# Side-chain changes in a minibinder against a Methanosarcinaceae CoA-binding protein

The binder covers a surface of a Methanosarcinaceae CoA-binding protein formed by two helical segments and their neighbouring loops. Aromatic and aliphatic side chains lie there alongside charged ones, notably lysines. The 63-residue binder meets this surface with its first two helices and adjoining loops.

Target sequence: MATKQEEFWKRDNFAVITDGTKPALKWAIDELRKRDKNIYVVDLSEKPASGSLTSISDLPDKVENVIIGITTTEPARIIEELAAKGITDFWVHWKTDTCDVEHLTYDPELDIITGRCPMMYLGKSMSIHGFHRIIARSLGKY

Starting binder sequence: GPLSEEEKEEAIRAMRESYEKIKKEKGAKEALKEVREYFLDEVGDIPNKDELKRKFKKEFDKN

Here is the predicted structure of the unmutated complex.
């Protein structure tokens, strides 16, 4: 009875593609680490965090699900490159789901979650879940 | 649509709870920085964002 969004977080091996412009990605990385998930962070910013990868080509084959939250590079290009490597499951943070990303959601080979913040599902308190529901409702997102 | 008073209070309460959690791990200064960044980015373009931002400031001016 779990939704597609709930099932996304049940995997063990995640890649997080960030450029430092979305605080929610930072919080999501922290939560996934607390859950003992295997996390590969690709930091595309000009000053990548210590210990992060700097290119999606460095991601290991074991990566199952990819979270994307970037504004300085087109996220659809990241999806296309990773899809060519066989990855089919993506979460594009709601403030970064561009028109090109939306077009990729029509591809039946890909499962792309858009319009949702990862913390909507990773947050531990009922109040943070309520916060995201309220903001989404106010902006007309479902 | 614009947030009700109850929804605004709920949103601010959520930020306080997040702040307290981060404060235990990283201290008050870092907690405020992170919560402020998160709040401002996530509220974005909601219709009554200025009112919500004022409530945020009132809540966090104490600590």
């Amino acid at each position: 009875m779990a939704t597609k969004q709930e099932e996304f977080w049940k995997r063990d091996n995640f890649a997080v593609i960030t450029d430092g412009t979305k605080p929610a990605l930072k919080w999501a990385i922290d939560e996934l680490r607390k859950r003992d998930k295997n996390i590969y962070v690709v930091d595309l910013s000009e000053k990548p965090a210590s210990g992060s990868l700097t290119s999606i080509s460095d991601l290991p084959d074991k990566v199952e699900n990819v979270i994307i939250g970037i504004t300085t590079t087109e996220p659809a290009r990241i999806i296309e490159e990773l899809a060519a490597k066989g990855i089919t499951d993506f979460w594009v943070h709601w403030k970064t789901d561009t028109c090109d990303v939306e077009h990729l959601t029509y591809d039946p080979e890909l499962d792309i979650i858009t319009g949702r913040c990862p913390m909507m599902y990773l947050g531990k308190s009922m109040s943070i879940h309520g916060f995201h529901r309220i903001i989404a409702r106010s902006l007309g997102k479902y | 649509g614009p947030l009700s008073e109850e929804e605004k209070e709920e949103a601010i309460r959520a930020m306080r709870e997040s702040y307290e959690k981060i404060k235990k791990e990283k201290g008050a200064k870092e907690a405020l920085k992170e919560v402020r960044e998160y709040f401002l980015d996530e509220v974005g373009d909601i219709p009554n964002k200025d009112e919500l931002k004022r409530k945020f400031k009132k809540e966090f001016d104490k600590n």

All structures and effects on binding are computed, not measured. Each trial alters the template, meaning the best design so far, and every change refers to a binder position.

## 1. A14L/I46V

A14L/I46V is predicted to make a tighter binder than the starting design, and both changes enter the template. In helix 1, Leu14 keeps alanine's contacts with target Ser127 and Phe131 and adds Gly130. In the loop after helix 2, Val46 retains target Ile135 and Ser138 but loses Leu139. Leucine plausibly fills the space over the glycine, although neither change is tested alone.

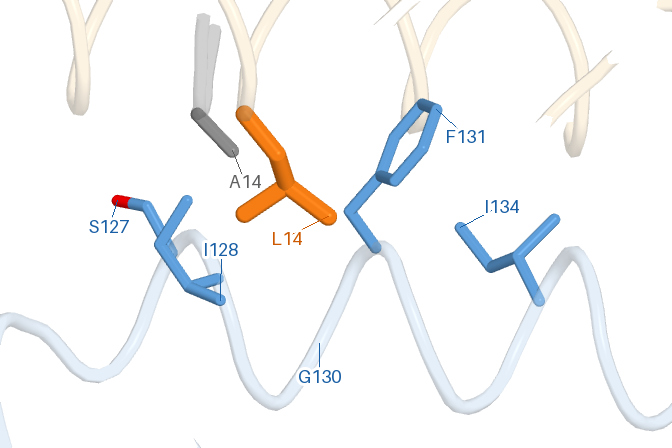
A14L beside target Ser127, Gly130 and Phe131, with the old side chain in gray, the new one in orange and target residues in blue. Throughout, dashed lines are the polar contacts of just the one model drawn; the description keeps to bonds found in a majority of the models.

## 2. A11W

For A11W, the model reports severely impaired binding. Ala11, in helix 1, rests against target Phe131, whereas the tryptophan variant cannot be placed reliably. The helices probably approach too closely here to admit an indole ring, and the template keeps alanine.

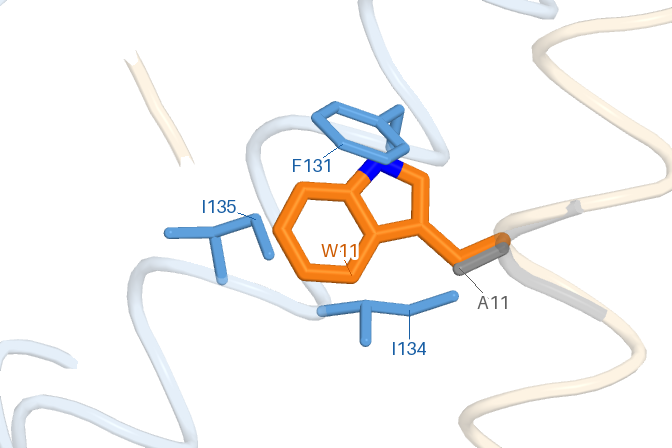
A11W, laid onto the template's pose, near target Phe131, Ile134 and Ile135.

## 3. Y38M

In the prediction, Y38M leaves the binder with far less hold on the target. Tyr38 extends from helix 2 to target Trp27, Ile128 and Phe131; with methionine, the binding arrangement becomes uncertain. A slim, flexible chain presumably cannot replace a broad ring that bridges both target helices. Tyrosine stays.

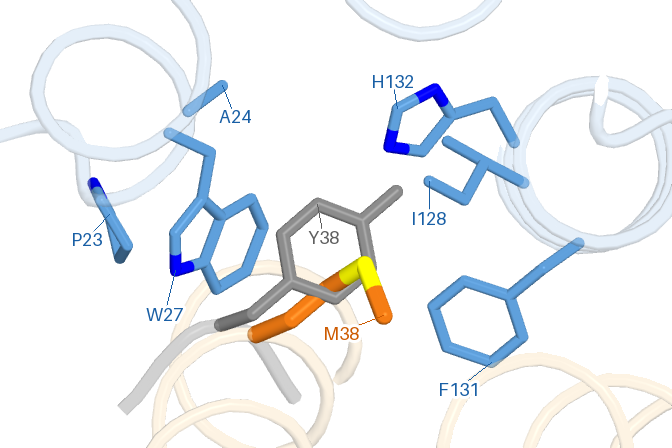
Y38M among target residues including Trp27, Ile128 and Phe131.

## 4. F39L

Following F39L, computed binding is reduced. Phe39, in helix 2, touches target Phe131, and the leucine variant yields no dependable geometry for comparison. Leucine preserves hydrophobicity, so the ring's reach or flat shape may be what matters. The change is dropped.

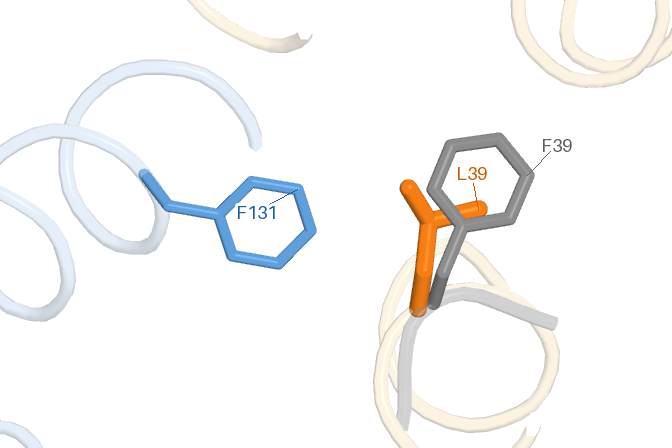
F39L next to target Phe131.

## 5. E10Y

Against the template, the E10Y variant loses on predicted affinity and is set aside. Glutamate and tyrosine both lie against target Ile134 from helix 1, and binder Tyr38 gains a hydrogen bond to target His132. These contacts do not explain the loss.

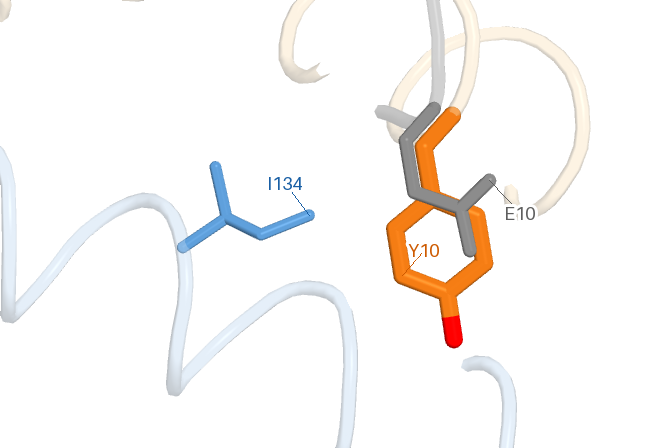
E10Y alongside target Ile134.

## 6. L14F

The L14F variant's modelled affinity is lower than the template's. Phe14 retains target Ser127, Gly130 and Phe131 and also reaches Ile134, while target Lys26 exchanges its salt bridge with binder Glu37 for bridges with Glu30 and Glu34. The rigid ring may shift how the binder sits, despite touching more of the target. Leucine remains.

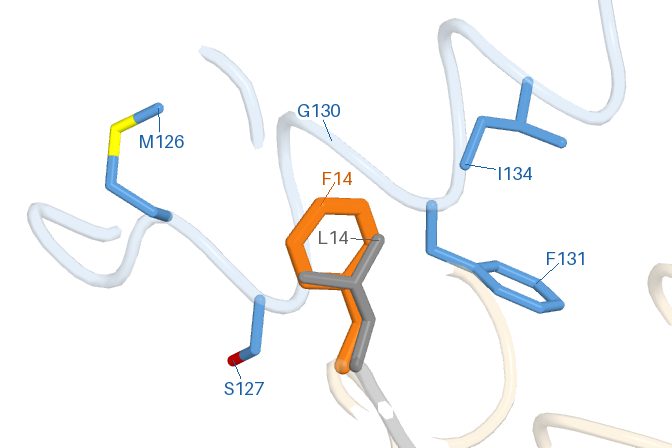
L14F with target Ser127, Gly130, Phe131 and Ile134.

## 7. A11T

A11T is expected to make a looser binder and is not retained. Threonine still meets target Phe131, but among several shifts, binder Phe39 loses that ring while binder Val43 gains it. Together with trial 2, this suggests little spare room at position 11. Threonine's branched side chain also suits a helix less well than alanine's methyl group.

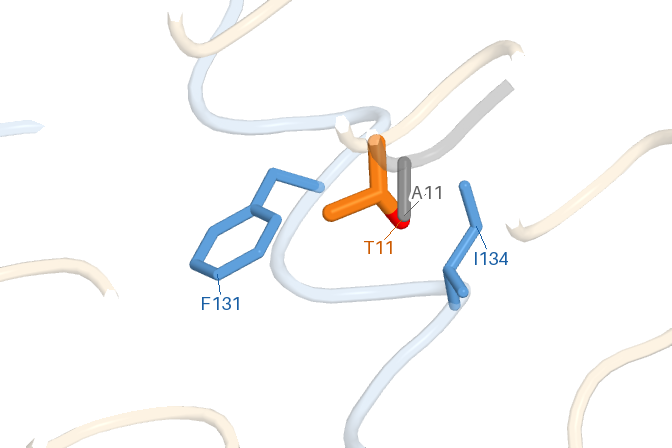
A11T near target Phe131 and Ile134.

## 8. K21E

For K21E, the model reports improved binding, and the variant becomes the template. Lys21, in helix 1, simply lies against target Ser125, whereas Glu21 forms a hydrogen bond with it. Elsewhere, binder Asp45 gains a salt bridge to target Lys95 as binder Glu42 loses some contact with that loop. The new hydrogen bond, and a negative charge near target Lys124, may account for the gain.

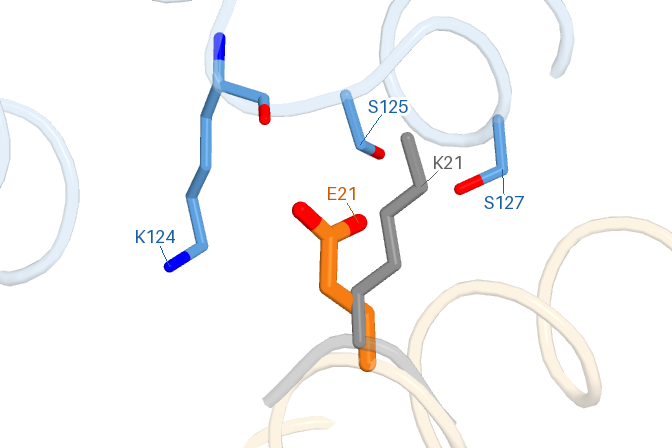
K21E beside target Lys124, Ser125 and Ser127.

## 9. E42A

As modelled, E42A weakens the binder's hold. Glu42, in helix 2, hydrogen-bonds to target Trp94 and touches Phe131. Alanine keeps the latter contact, and binder positions 41 and 42 gain backbone hydrogen bonds to target Lys95. These apparently fail to replace the bond to Trp94, and glutamate stays.

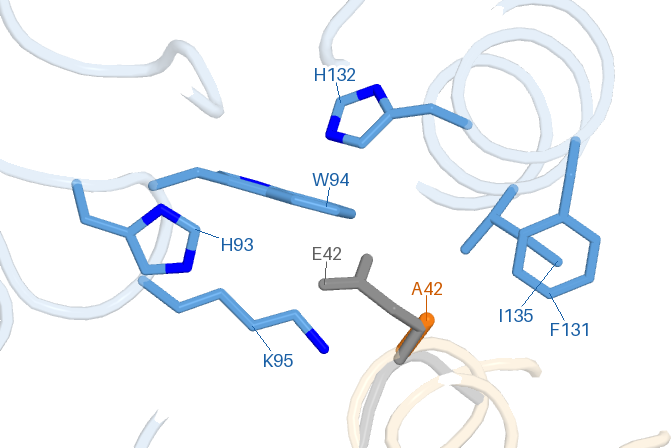
E42A with target residues including Trp94, Lys95 and Phe131.

## 10. E25P/Y38H

Following E25P/Y38H, predicted binding falls sharply, and neither change is kept. In the template, Glu25 of helix 1 pairs with target Lys34, and Tyr38 meets target Trp27, Ile128 and Phe131. The variant has no trustworthy placement. Proline could distort the helix, and the smaller, more polar histidine could fit the hydrophobic patch poorly, but their effects cannot be separated.

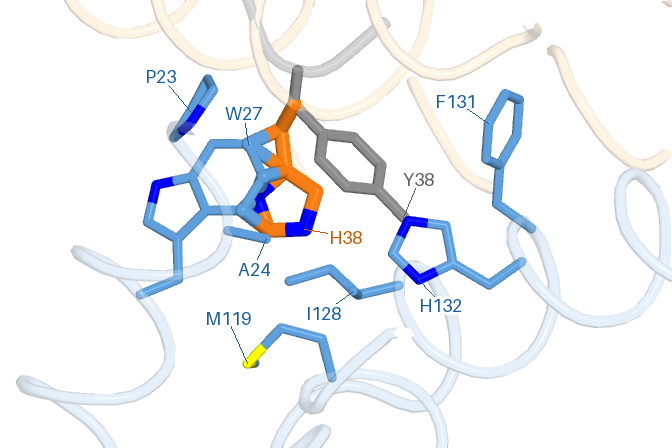
Y38H amid target residues including Trp27, Ile128, Phe131 and His132.

## 11. E37W

Against the template, the E37W variant wins on computed affinity and replaces it. Glu37, in helix 2, touches target Pro23 and forms a salt bridge with target Lys26. Trp37 instead spreads across target Gly20, Thr21, Lys22, Pro23 and Lys26, while binder Glu34 takes over the salt bridge and binder Tyr38 reaches target Pro23. The benefit could come from the ring itself or from rearrangement once the glutamate is gone.

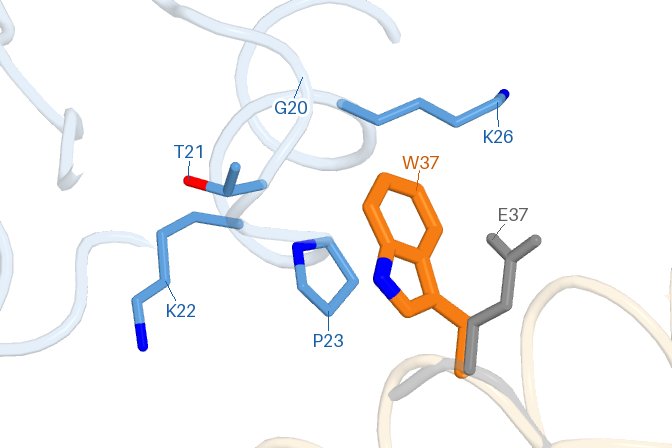
E37W by target Gly20, Thr21, Lys22, Pro23 and Lys26.

## 12. E25G

The E25G variant's predicted affinity is far lower than the template's, so Glu25 stays. Its salt bridge to target Lys34 disappears, and glycine makes no consistent contact. Binder Glu21 also loses its hydrogen bond to target Ser125, and binder Trp37 loses target Gly20 and Thr21. Both the missing charge pair and a more flexible helix may contribute.

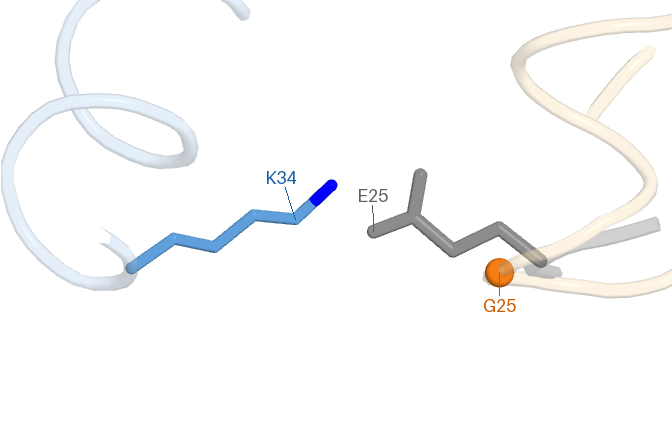
E25G opposite target Lys34.

## 13. S18L

S18L is predicted to make a tighter binder and is carried forward. Ser18, in helix 1, hydrogen-bonds to target Ser127 and touches Ile128. Leucine gives up that bond but contacts both Trp27 and Ile128 of the target. Covering these hydrophobic side chains probably outweighs the lost polar interaction. Binder Trp37 meanwhile loses target Gly20 and Thr21.

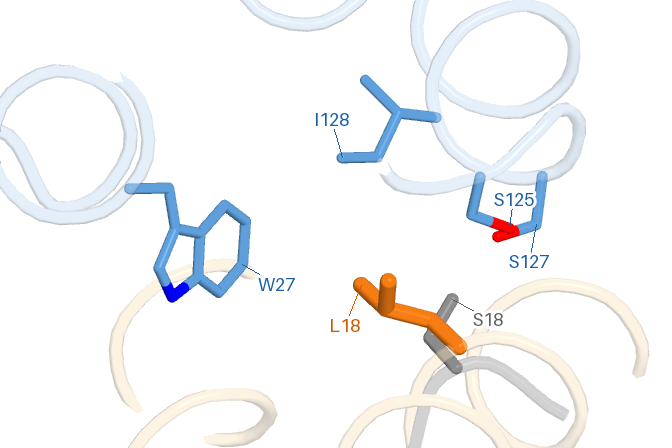
S18L with target Trp27, Ser125, Ser127 and Ile128.

## 14. L14D/M15W

For L14D/M15W, the model reports greatly impaired binding, and the template stands. Asp14 hydrogen-bonds with target Ser127 and the Phe131 backbone but loses leucine's packing against Gly130 and Phe131. Its helix 1 neighbour Trp15 touches target Phe131 as methionine does, while binder Phe39 loses that contact. A partly buried charge, crowding by the indole, or both could be responsible.

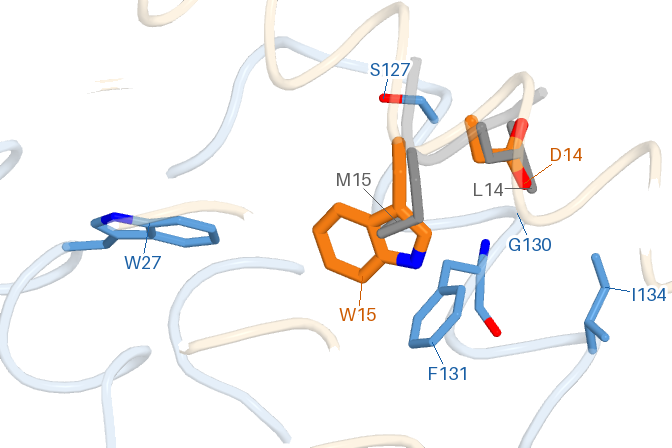
L14D/M15W near target Trp27, Ser127, Gly130 and Phe131.

## 15. D41E

In the calculation, D41E loosens the binder's hold and is discarded. At this helix 2 position, both acids form a salt bridge with target Lys22 and touch Pro23, but only aspartate also nestles against the lysine. The shorter side chain seems to match the spacing better.

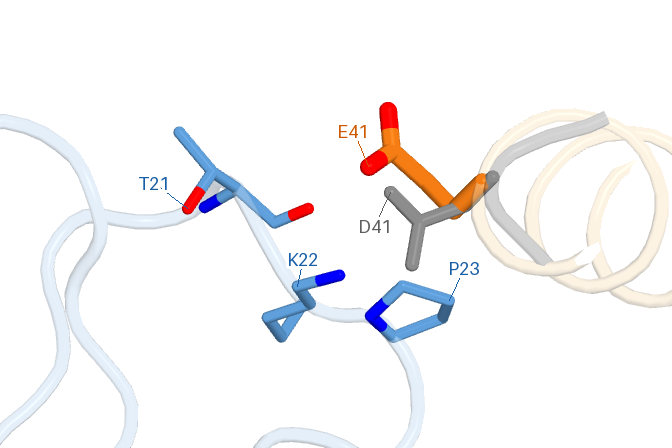
D41E beside target Thr21, Lys22 and Pro23.

## 16. W37D

Following W37D, predicted binding is essentially unaltered, and the template keeps tryptophan. Trp37 now touches only target Lys22 and Pro23. Aspartate retains Pro23, although binder Tyr38 loses it. The tie suggests that a large ring is dispensable in this template, and that the gain in trial 11 need not reflect aromatic packing alone.

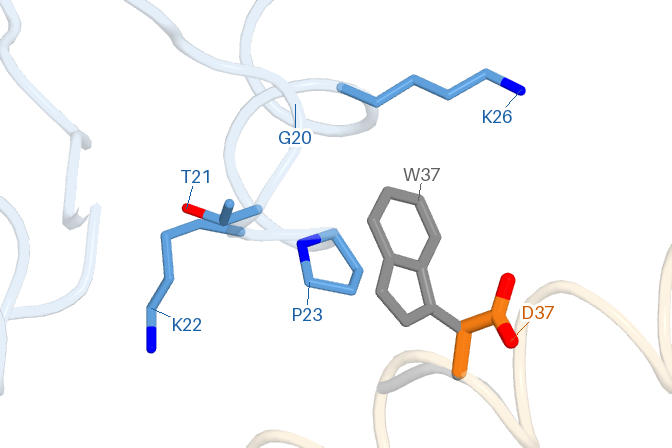
W37D near target residues including Lys22, Pro23 and Lys26.

## 17. L3Q

Against the template, the L3Q variant loses on expected affinity and is not adopted. Leu3, in the N-terminal loop, lies against target Ile134 and Ser138. Glutamine hydrogen-bonds to Ser138 but leaves Ile134, and binder Gly1 and Pro2 lose their backbone hydrogen bonds to target Ser138 and Arg137. Leucine may anchor the terminus in a way that new contacts elsewhere cannot offset.

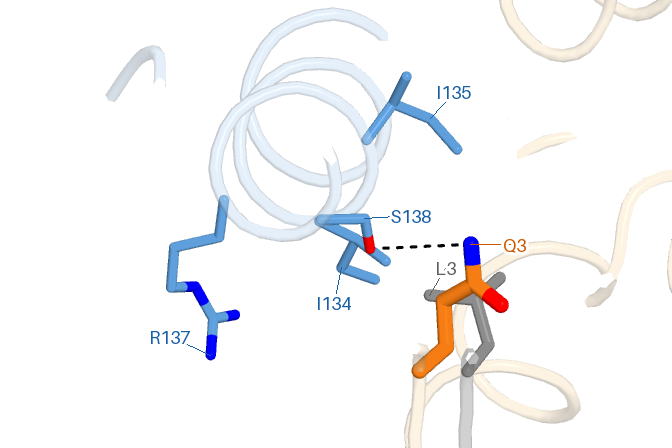
L3Q with target Ile134, Ile135, Arg137 and Ser138.

## The best design

The best design is the trial 13 variant, which carries A14L/S18L/K21E/E37W/I46V. It is predicted to bind far better than the starting design, and its interface is modelled with confidence.

Final binder sequence: GPLSEEEKEEAIRLMRELYEEIKKEKGAKEALKEVRWYFLDEVGDVPNKDELKRKFKKEFDKN

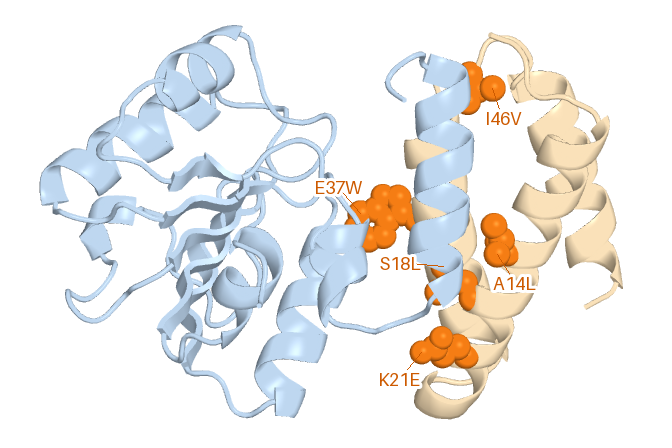
The final complex, with the target in pale blue, the binder in pale orange and side chains that differ from the start as orange spheres.

## What this target wants from a binder

The predictions favor a closely fitted hydrophobic core around target Trp27, Ile128, Gly130 and Phe131. On the binder, this means a small alanine at position 11, leucines at 14 and 18, and the aromatic rings of Tyr38 and Phe39. Binder Leu3 extends the nonpolar contact to target Ile134.

Around that core, they favor well-placed acids on the binder: Glu21 for target Ser125, Glu25 for target Lys34, the short Asp41 for target Lys22 and Glu42 for target Trp94. Binder position 37 accepts tryptophan or aspartate about equally, while the separate contributions of Met15 and Val46 remain unresolved.

The predictions argue against extra bulk at binder position 11, aromatic replacements at 10 and 14, removing the rings at 38 and 39, and glycine at 25. New hydrogen bonds or additional contacts are not sufficient in themselves, particularly where they come at the cost of hydrophobic packing.